The target was a DsrH/TusB family sulfur relay protein from Kangiella, or possibly one domain of it.

Target sequence: MKTLYILNNPQLFNQCSSAMNEEDALLLIENAVLLSDQLEPRPNYFVLEEDLIARGLNNNLEWQTKNYEGFVQLTLDCDKSVSWL

Starting minibinder sequence: NEGEDEEARRAAVRRARARIRRQLAMLKASILILRKESDDEDELEEFFEEVLDESEEALEQAGDDLEALEEITAMLQGVVNMAIEKLKELRKKN

Computed backbone of the complex, before any changes:
Amino acid sequence: MKTLYILNNPQLFNQCSSAMNEEDALLLIENAVLLSDQLEPRPNYFVLEEDLIARGLNNNLEWQTKNYEGFVQLTLDCDKSVSWL
Amino acid sequence: NEGEDEEARRAAVRRARARIRRQLAMLKASILILRKESDDEDELEEFFEEVLDESEEALEQAGDDLEALEEITAMLQGVVNMAIEKLKELRKKN
């Protein structure tokens, strides 16, 4: 079972990552996209491009980005989604 | 604590409006994928586009009316779920 974790609160990252299994995916949205400048990227970590642009962030650590079509594709690739608020 | 209650209401309105905008973006993206992956779903695509149009009008008319905004977000969540489930069905056939 593969779960998509959708994180919008950067302060909850440690709790969220602790709940994830290795096969799970993480998508940063809203203010959580700030973590893409703080944490090392991983193959299962993604960040919403629209929210990076809205905040003027340059993605200097080269996190994998998704637009809204990519967000839908991630949802389809996973068995379920959990919003980590 | 009247100041705290009004601040909480304004925050709830901002969250509801942001959620609606994200739901609309998800629905738009789902329609684009549906068009790319199927030739046979014209009626469903038309339904989703009508929901987009009606929801954008409802959002404008709702303004800061939290009850109206919450009705919009609840309806849109159902429609986005429907779109996702349809896309999953199409992928299982392939």
């Amino acid at each position: 079972m593969k779960t998509l974790y959708i994180l919008n609160n950067p302060q909850l990252f440690n709790q969220c990552s602790s709940a994830m299994n290795e096969e799970d995916a993480l998508l940063l949205i809203e203010n959580a996209v700030l973590l893409s400048d703080q944490l090392e990227p991983r193959p299962n970590y993604f960040v919403l491009e629209e929210d990076l642009i809205a905040r003027g962030l340059n993605n200097n650590l080269e996190w994998q980005t998704k637009n809204y079509e990519g967000f839908v594709q991630l949802t389809l690739d996973c068995d379920k989604s959990v919003s980590w608020l | 604590n009247e100041g705290e209650d009004e601040e909480a209401r304004r925050a709830a309105v901002r969250r509801a409006r942001a959620r609606i905008r994200r739901q609309l973006a998800m629905l738009k993206a789902s329609i684009l994928i549906l068009r790319k992956e199927s030739d046979d779903e014209d009626e469903l695509e038309e339904f989703f586009e009508e929901v987009l149009d009606e929801s954008e009008e409802a959002l404008e008319q709702a303004g800061d009316d939290l009850e109206a905004l919450e009705e919009i977000t609840a309806m849109l969540q159902g429609v986005v779920n429907m779109a996702i489930e349809k896309l999953k069905e199409l992928r299982k056939k392939n």

All structures and binding effects described here were computed, not measured.

## Trial 1: Ile84 and Arg91

Changing Ile84 to Val and Arg91 to Met, both in the binder's third helix, was predicted to weaken binding greatly. Ile84 had rested against target Thr75 and Leu76, whereas the shorter valine reached only Thr75. Methionine preserved Arg91's contact with Leu76, but not its hydrogen bond to target Gln73 or its salt bridge to Asp77. Binder Ile33 also lost touch with Gln73. The missing polar bonds were a plausible cause, though the paired substitutions left this open. The starting design remained the template.

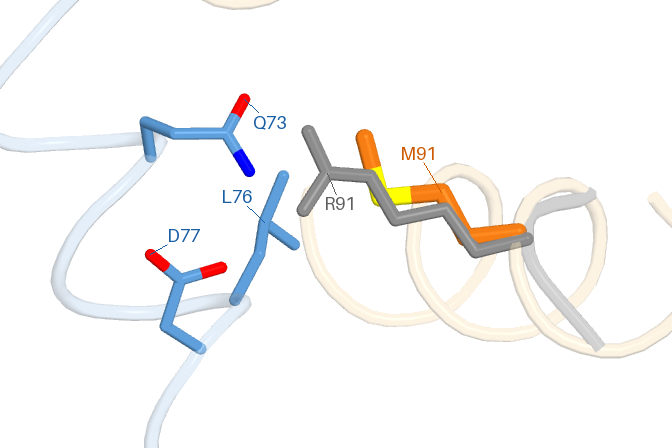
Arg91 to Met beside target Gln73, Leu76 and Asp77, with the old side chain gray, the new one orange and target residues blue. Only one of the repeated predictions is pictured each time, with dashes for its possible hydrogen bonds; some don't hold up in repeat predictions, and the text doesn't count them.

## Trial 2: Ala25

Ala25 to Tyr, in the first helix, was predicted to weaken binding. Alanine had sat against target Tyr68, and tyrosine kept that contact while extending to Glu50. Extra contact is not always useful: a large ring may have fitted poorly here, or hindered water's access to the acidic Glu50. The template kept alanine.

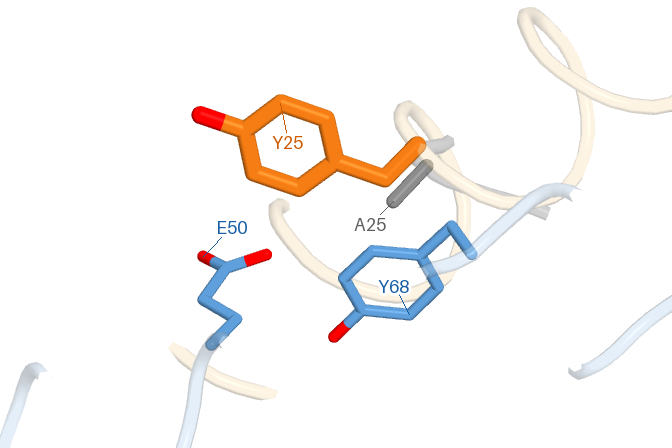
Ala25 to Tyr with target Glu50 and Tyr68.

## Trial 3: Met26 and Ala29

Met26 to Gln with Ala29 to Tyr left predicted binding about the same. In the first helix, Met26 had lain across target Tyr68, Phe71 and Val72, but the more polar glutamine touched only Val72. Tyr29 gave up alanine's contact with Tyr68, kept Glu69, reached Val72 and hydrogen-bonded to Gln73. Losses at one position may have offset gains at the other, although contacts also shifted elsewhere. Neither substitution was kept.

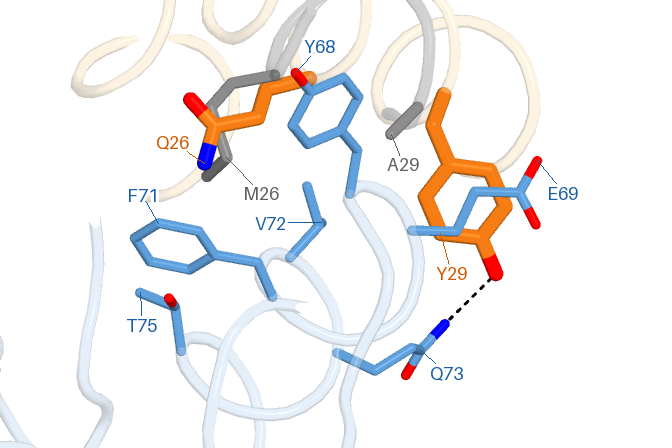
Met26 to Gln and Ala29 to Tyr among target Tyr68, Glu69, Phe71, Val72, Gln73 and Thr75.

## Trial 4: Ala29

Ala29 to Ile was predicted to strengthen binding. Isoleucine retained alanine's contacts with target Tyr68 and Glu69 and added Val72, suggesting that its branched, nonpolar side chain filled space that alanine had left empty.

Elsewhere, binder Arg19 gained a salt bridge to target Glu30, Arg22 moved from target Ile29 to Phe71, and Lys88 hydrogen-bonded to the backbone of target Cys78. These changes had also appeared in trial 3, so they were unlikely to be the whole explanation. Binder Met26 lost its contact with Tyr68, and Ile33 its contact with Val72. This design became the template.

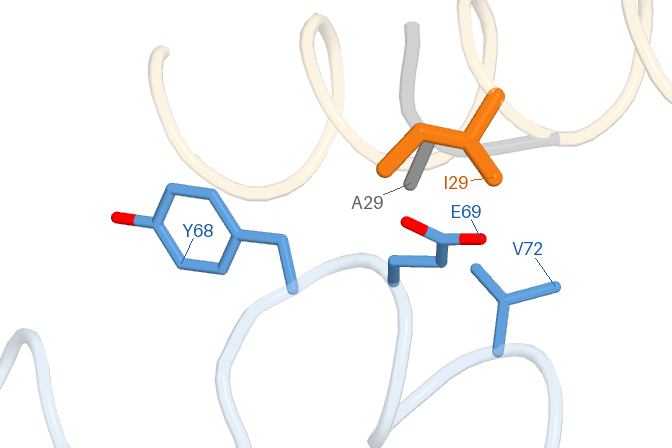
Ala29 to Ile against target Tyr68, Glu69 and Val72.

## Trial 5: Arg21

Predicted binding was essentially unchanged by Arg21 to His. Although this position lay in the first helix next to interface residues, neither side chain made lasting contact with the target. The template stayed as it was.

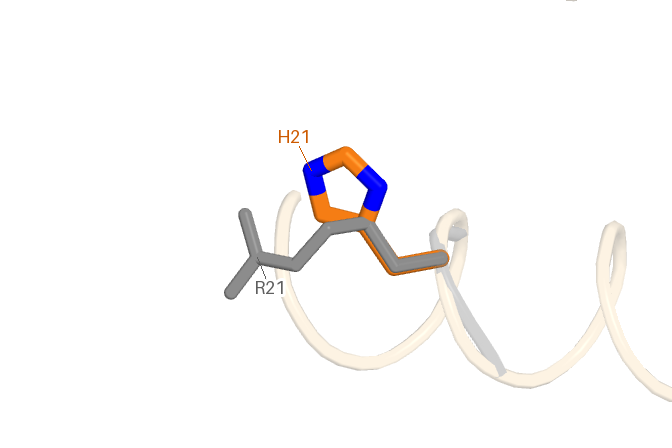
Arg21 to His, with no target residue near enough to draw.

## Trial 6: Ser55 and Gly78

Ser55 to Ala in the second helix and Gly78 to Gln in the third had no clear effect on predicted binding. Both new residues generally suit helices better than those they replaced, but neither position engaged the target before or after. The pair was not retained.

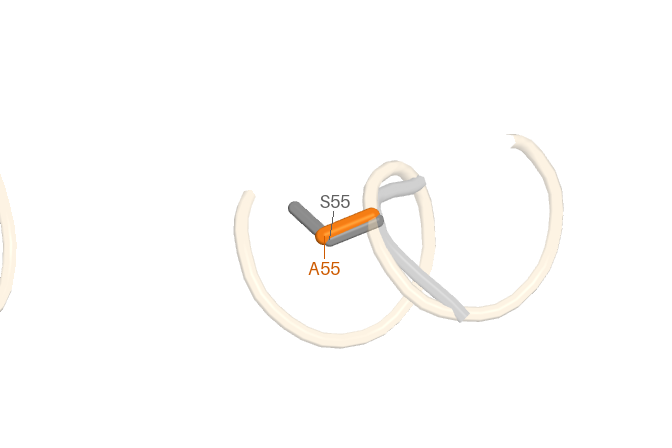
Ser55 to Ala, with no target residue close enough to show.

## Trial 7: Arg22 and Met26

A large weakening of binding was predicted for Arg22 to Glu with Met26 to Glu. In the template, Arg22 formed a salt bridge with target Glu30 and lay against Tyr68 and Phe71, while Met26 covered Phe71 and Val72. The variant could not be placed reliably on the target, so its contacts were unknown. Glu22 would presumably repel Glu30, and Glu26 would press a charge against a hydrophobic patch. Either could have done the damage, and both were discarded.

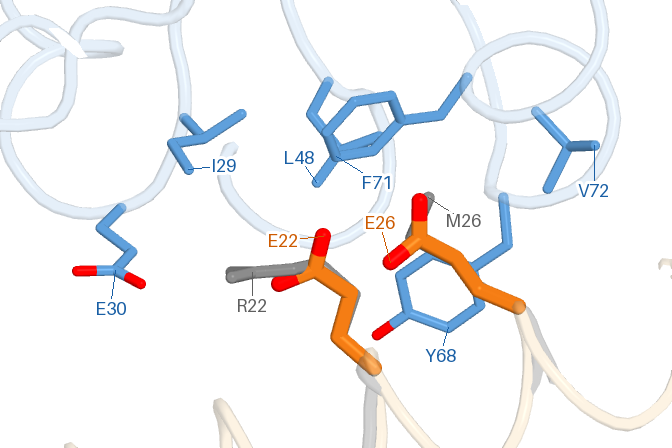
Arg22 to Glu and Met26 to Glu, laid onto the template's pose, near target Ile29, Glu30, Leu48, Tyr68, Phe71 and Val72.

## Trial 8: Arg15 and Ser30

Arg15 to Leu and Ser30 to Leu were together predicted to strengthen binding. In the first helix, Arg15 had only grazed target Asn31, and Ser30 had only brushed Val72. Leu15 settled against target Glu30, whose side chain has a nonpolar stem, and Leu30 against Val72. Binder Arg19 also nestled against Glu30, while Ile84 lost contact with target Leu76. Turning two marginal contacts into firmer packing probably helped, though each leucine's share was unknown. Both entered the template.

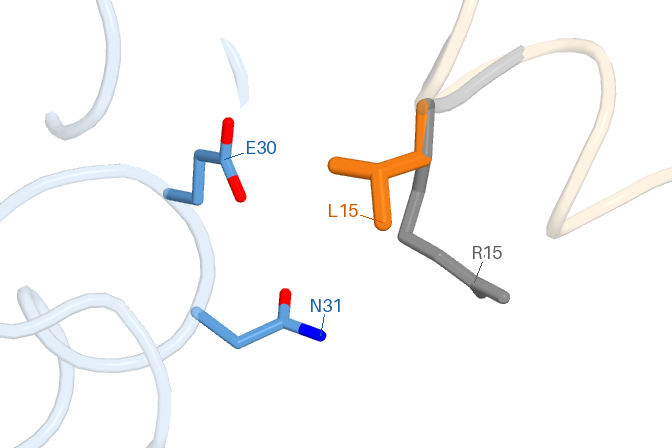
Arg15 to Leu beside target Glu30 and Asn31.

## Trial 9: Leu59 and Gln61

Leu59 to Asp with Gln61 to Glu made little difference to predicted binding. These second-helix positions had no persistent target contact in either form, which probably explained why two added negative charges were tolerated here. The template was unchanged.

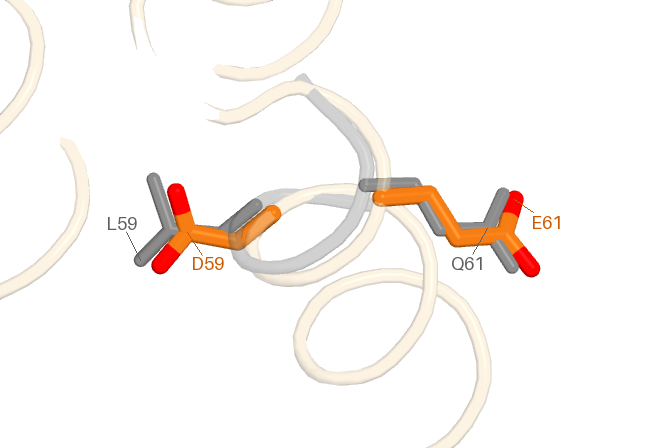
Leu59 to Asp and Gln61 to Glu, with no target residue near enough to draw.

## Trial 10: Arg19 and Lys88

Binding was predicted to weaken with Arg19 to Gln and Lys88 to Leu. Arg19 had both leaned on target Glu30 and paired with its charge, whereas neutral glutamine hardly reached it. In the third helix, Lys88 had hydrogen-bonded to the backbone of target Thr75, Cys78 and Asp79, around the end of a helix, where free carbonyl groups welcome a positive charge. Leucine could keep only the contact with Leu76. Either loss may have mattered, and the template kept both basic residues.

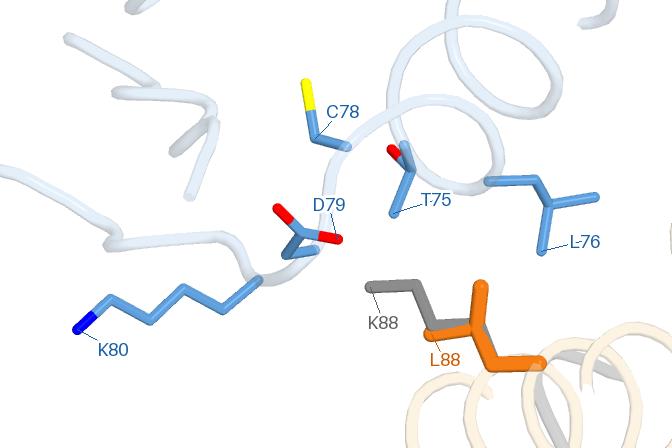
Lys88 to Leu with target Thr75, Leu76, Cys78, Asp79 and Lys80.

## Trial 11: Ala25 and Ile84

With Ala25 to Val and Ile84 to Ser, predicted binding held roughly steady. Valine met target Tyr68 as alanine had, suggesting room for a modest enlargement, if not for the tyrosine of trial 2. Serine replaced isoleucine's packing on target Thr75 with faint contacts to Thr75 and Leu76. Binder Lys88 gained packing on Thr75 but lost its bond to Asp79, and Arg19 lost its packing on Glu30. Position 84 seemed forgiving, unless valine had masked a loss. Neither substitution was carried forward.

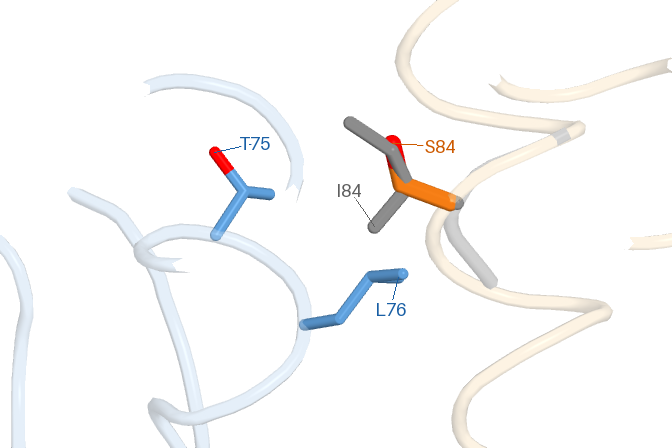
Ile84 to Ser near target Thr75 and Leu76.

## Trial 12: Thr73

Thr73 to Asn was predicted to leave binding much as it was. This exchange of small polar residues in the binder's third helix neither made nor broke a stable target contact, and it was not adopted.

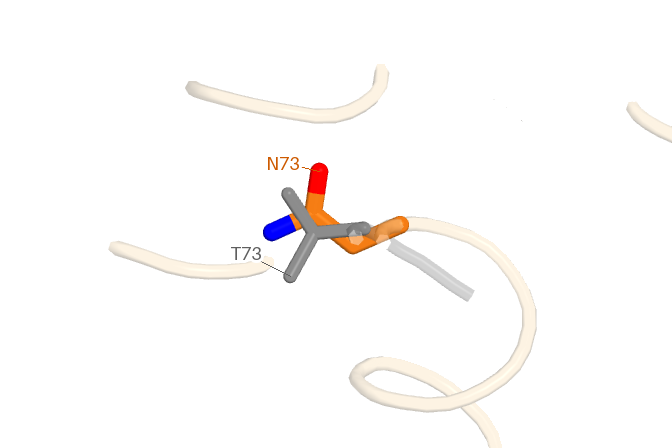
Thr73 to Asn, with no target residue close enough to show.

## Trial 13: Ile84

On its own, Ile84 to Val produced no appreciable change in predicted binding. Valine kept the contact with target Thr75 and also touched Leu76. This pointed to Arg91 to Met as the likelier cause of the loss in trial 1, although the template had changed since then. Isoleucine stayed.

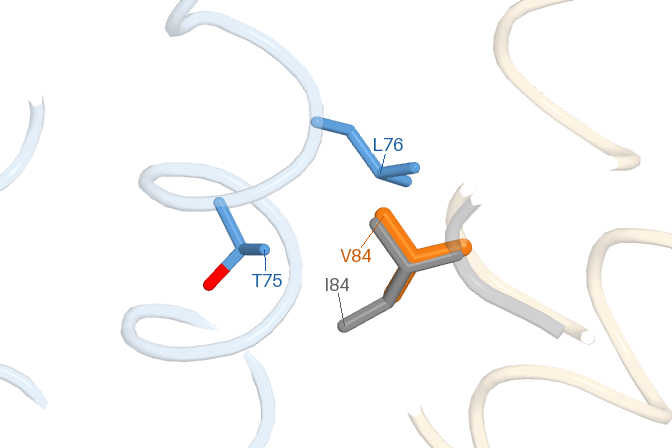
Ile84 to Val against target Thr75 and Leu76.

## Trial 14: Arg19

Arg19 to Tyr was predicted to weaken binding. Tyrosine could not reproduce the salt bridge to target Glu30 and made only glancing contact with it, while binder Leu15 lost its packing there too. A regained salt bridge between binder Arg91 and target Asp77 evidently did not compensate. Together with the glutamine in trial 10, this suggested that position 19 needed a long, positive side chain. The template kept arginine.

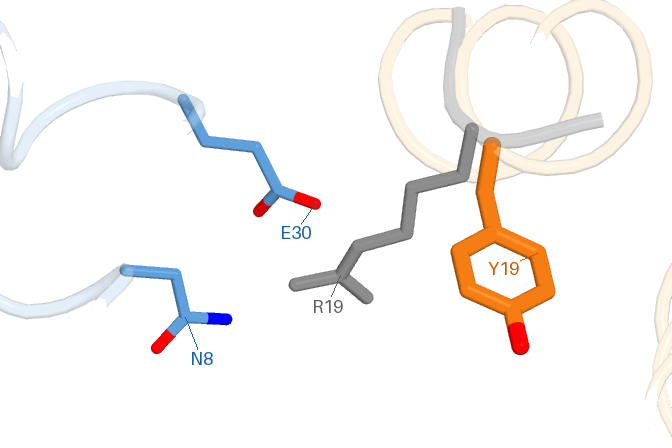
Arg19 to Tyr near target Asn8 and Glu30.

## Trial 15: Leu15 and Met26

The combination of Leu15 to Tyr and Met26 to Leu was predicted to weaken binding. Tyr15 traded packing on target Glu30 for a hydrogen bond to Asn31, and binder Arg19 also lost its packing on Glu30. Leu26 kept methionine's contacts with Phe71 and Val72 and added Tyr68. The contact losses centered on Glu30, but a poorer fit of the branched leucine could not be excluded. Both substitutions were dropped.

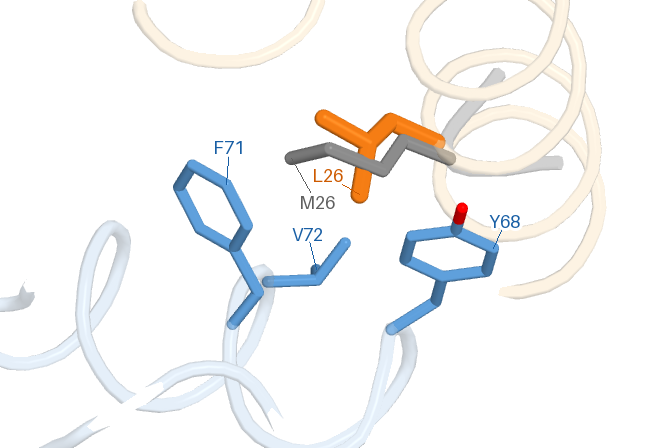
Met26 to Leu against target Tyr68, Phe71 and Val72.

## Trial 16: Glu71 and Leu87

Glu71 to Arg with Leu87 to Ile, both in the binder's third helix, scarcely altered predicted binding. Position 71 had no regular target contact with either charge, and isoleucine met target Leu76 as leucine had. Binder Arg19 and Arg91 lost their packing on Glu30 and Leu76, respectively, without evident cost. The template was retained.

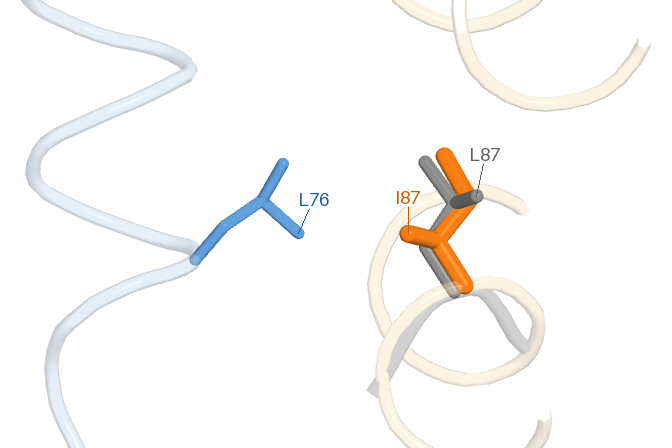
Leu87 to Ile beside target Leu76.

## The resulting design

The best design came from trial 8 and carried Arg15 to Leu, Ala29 to Ile and Ser30 to Leu. It was predicted to bind far more strongly than the starting design, with a confidently modelled interface.

Its sequence: NEGEDEEARRAAVRLARARIRRQLAMLKILILILRKESDDEDELEEFFEEVLDESEEALEQAGDDLEALEEITAMLQGVVNMAIEKLKELRKKN

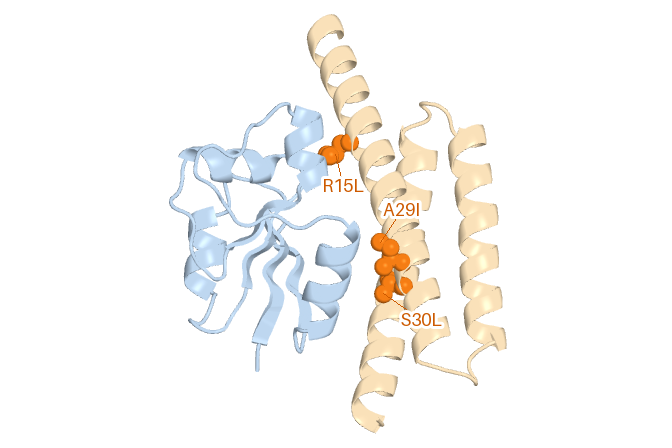
The whole complex, with the target pale blue, the binder pale orange and the side chains that differ from the start as orange spheres.

The predictions favored nonpolar side chains from the binder's first helix over target Tyr68, Phe71 and Val72: a small residue at 25, methionine at 26, isoleucine at 29 and leucine at 30. Around target Glu30, they favored arginines at 19 and 22 for salt bridges, with Leu15 packed alongside. The evidence was most direct for Ile29 and Arg19, since the case for several others rested on paired substitutions.

In the third helix, the predictions supported keeping Lys88 for the backbone of target Thr75, Cys78 and Asp79, and probably Arg91, although it held only its Leu76 contact in the best design. Positions 84 and 87 tolerated similar aliphatic residues. The changes to avoid were tyrosine at 19 or 25, paired glutamates at 22 and 26, and combinations that stripped away the interface's basic side chains. Substitutions away from the interface brought no predicted gain.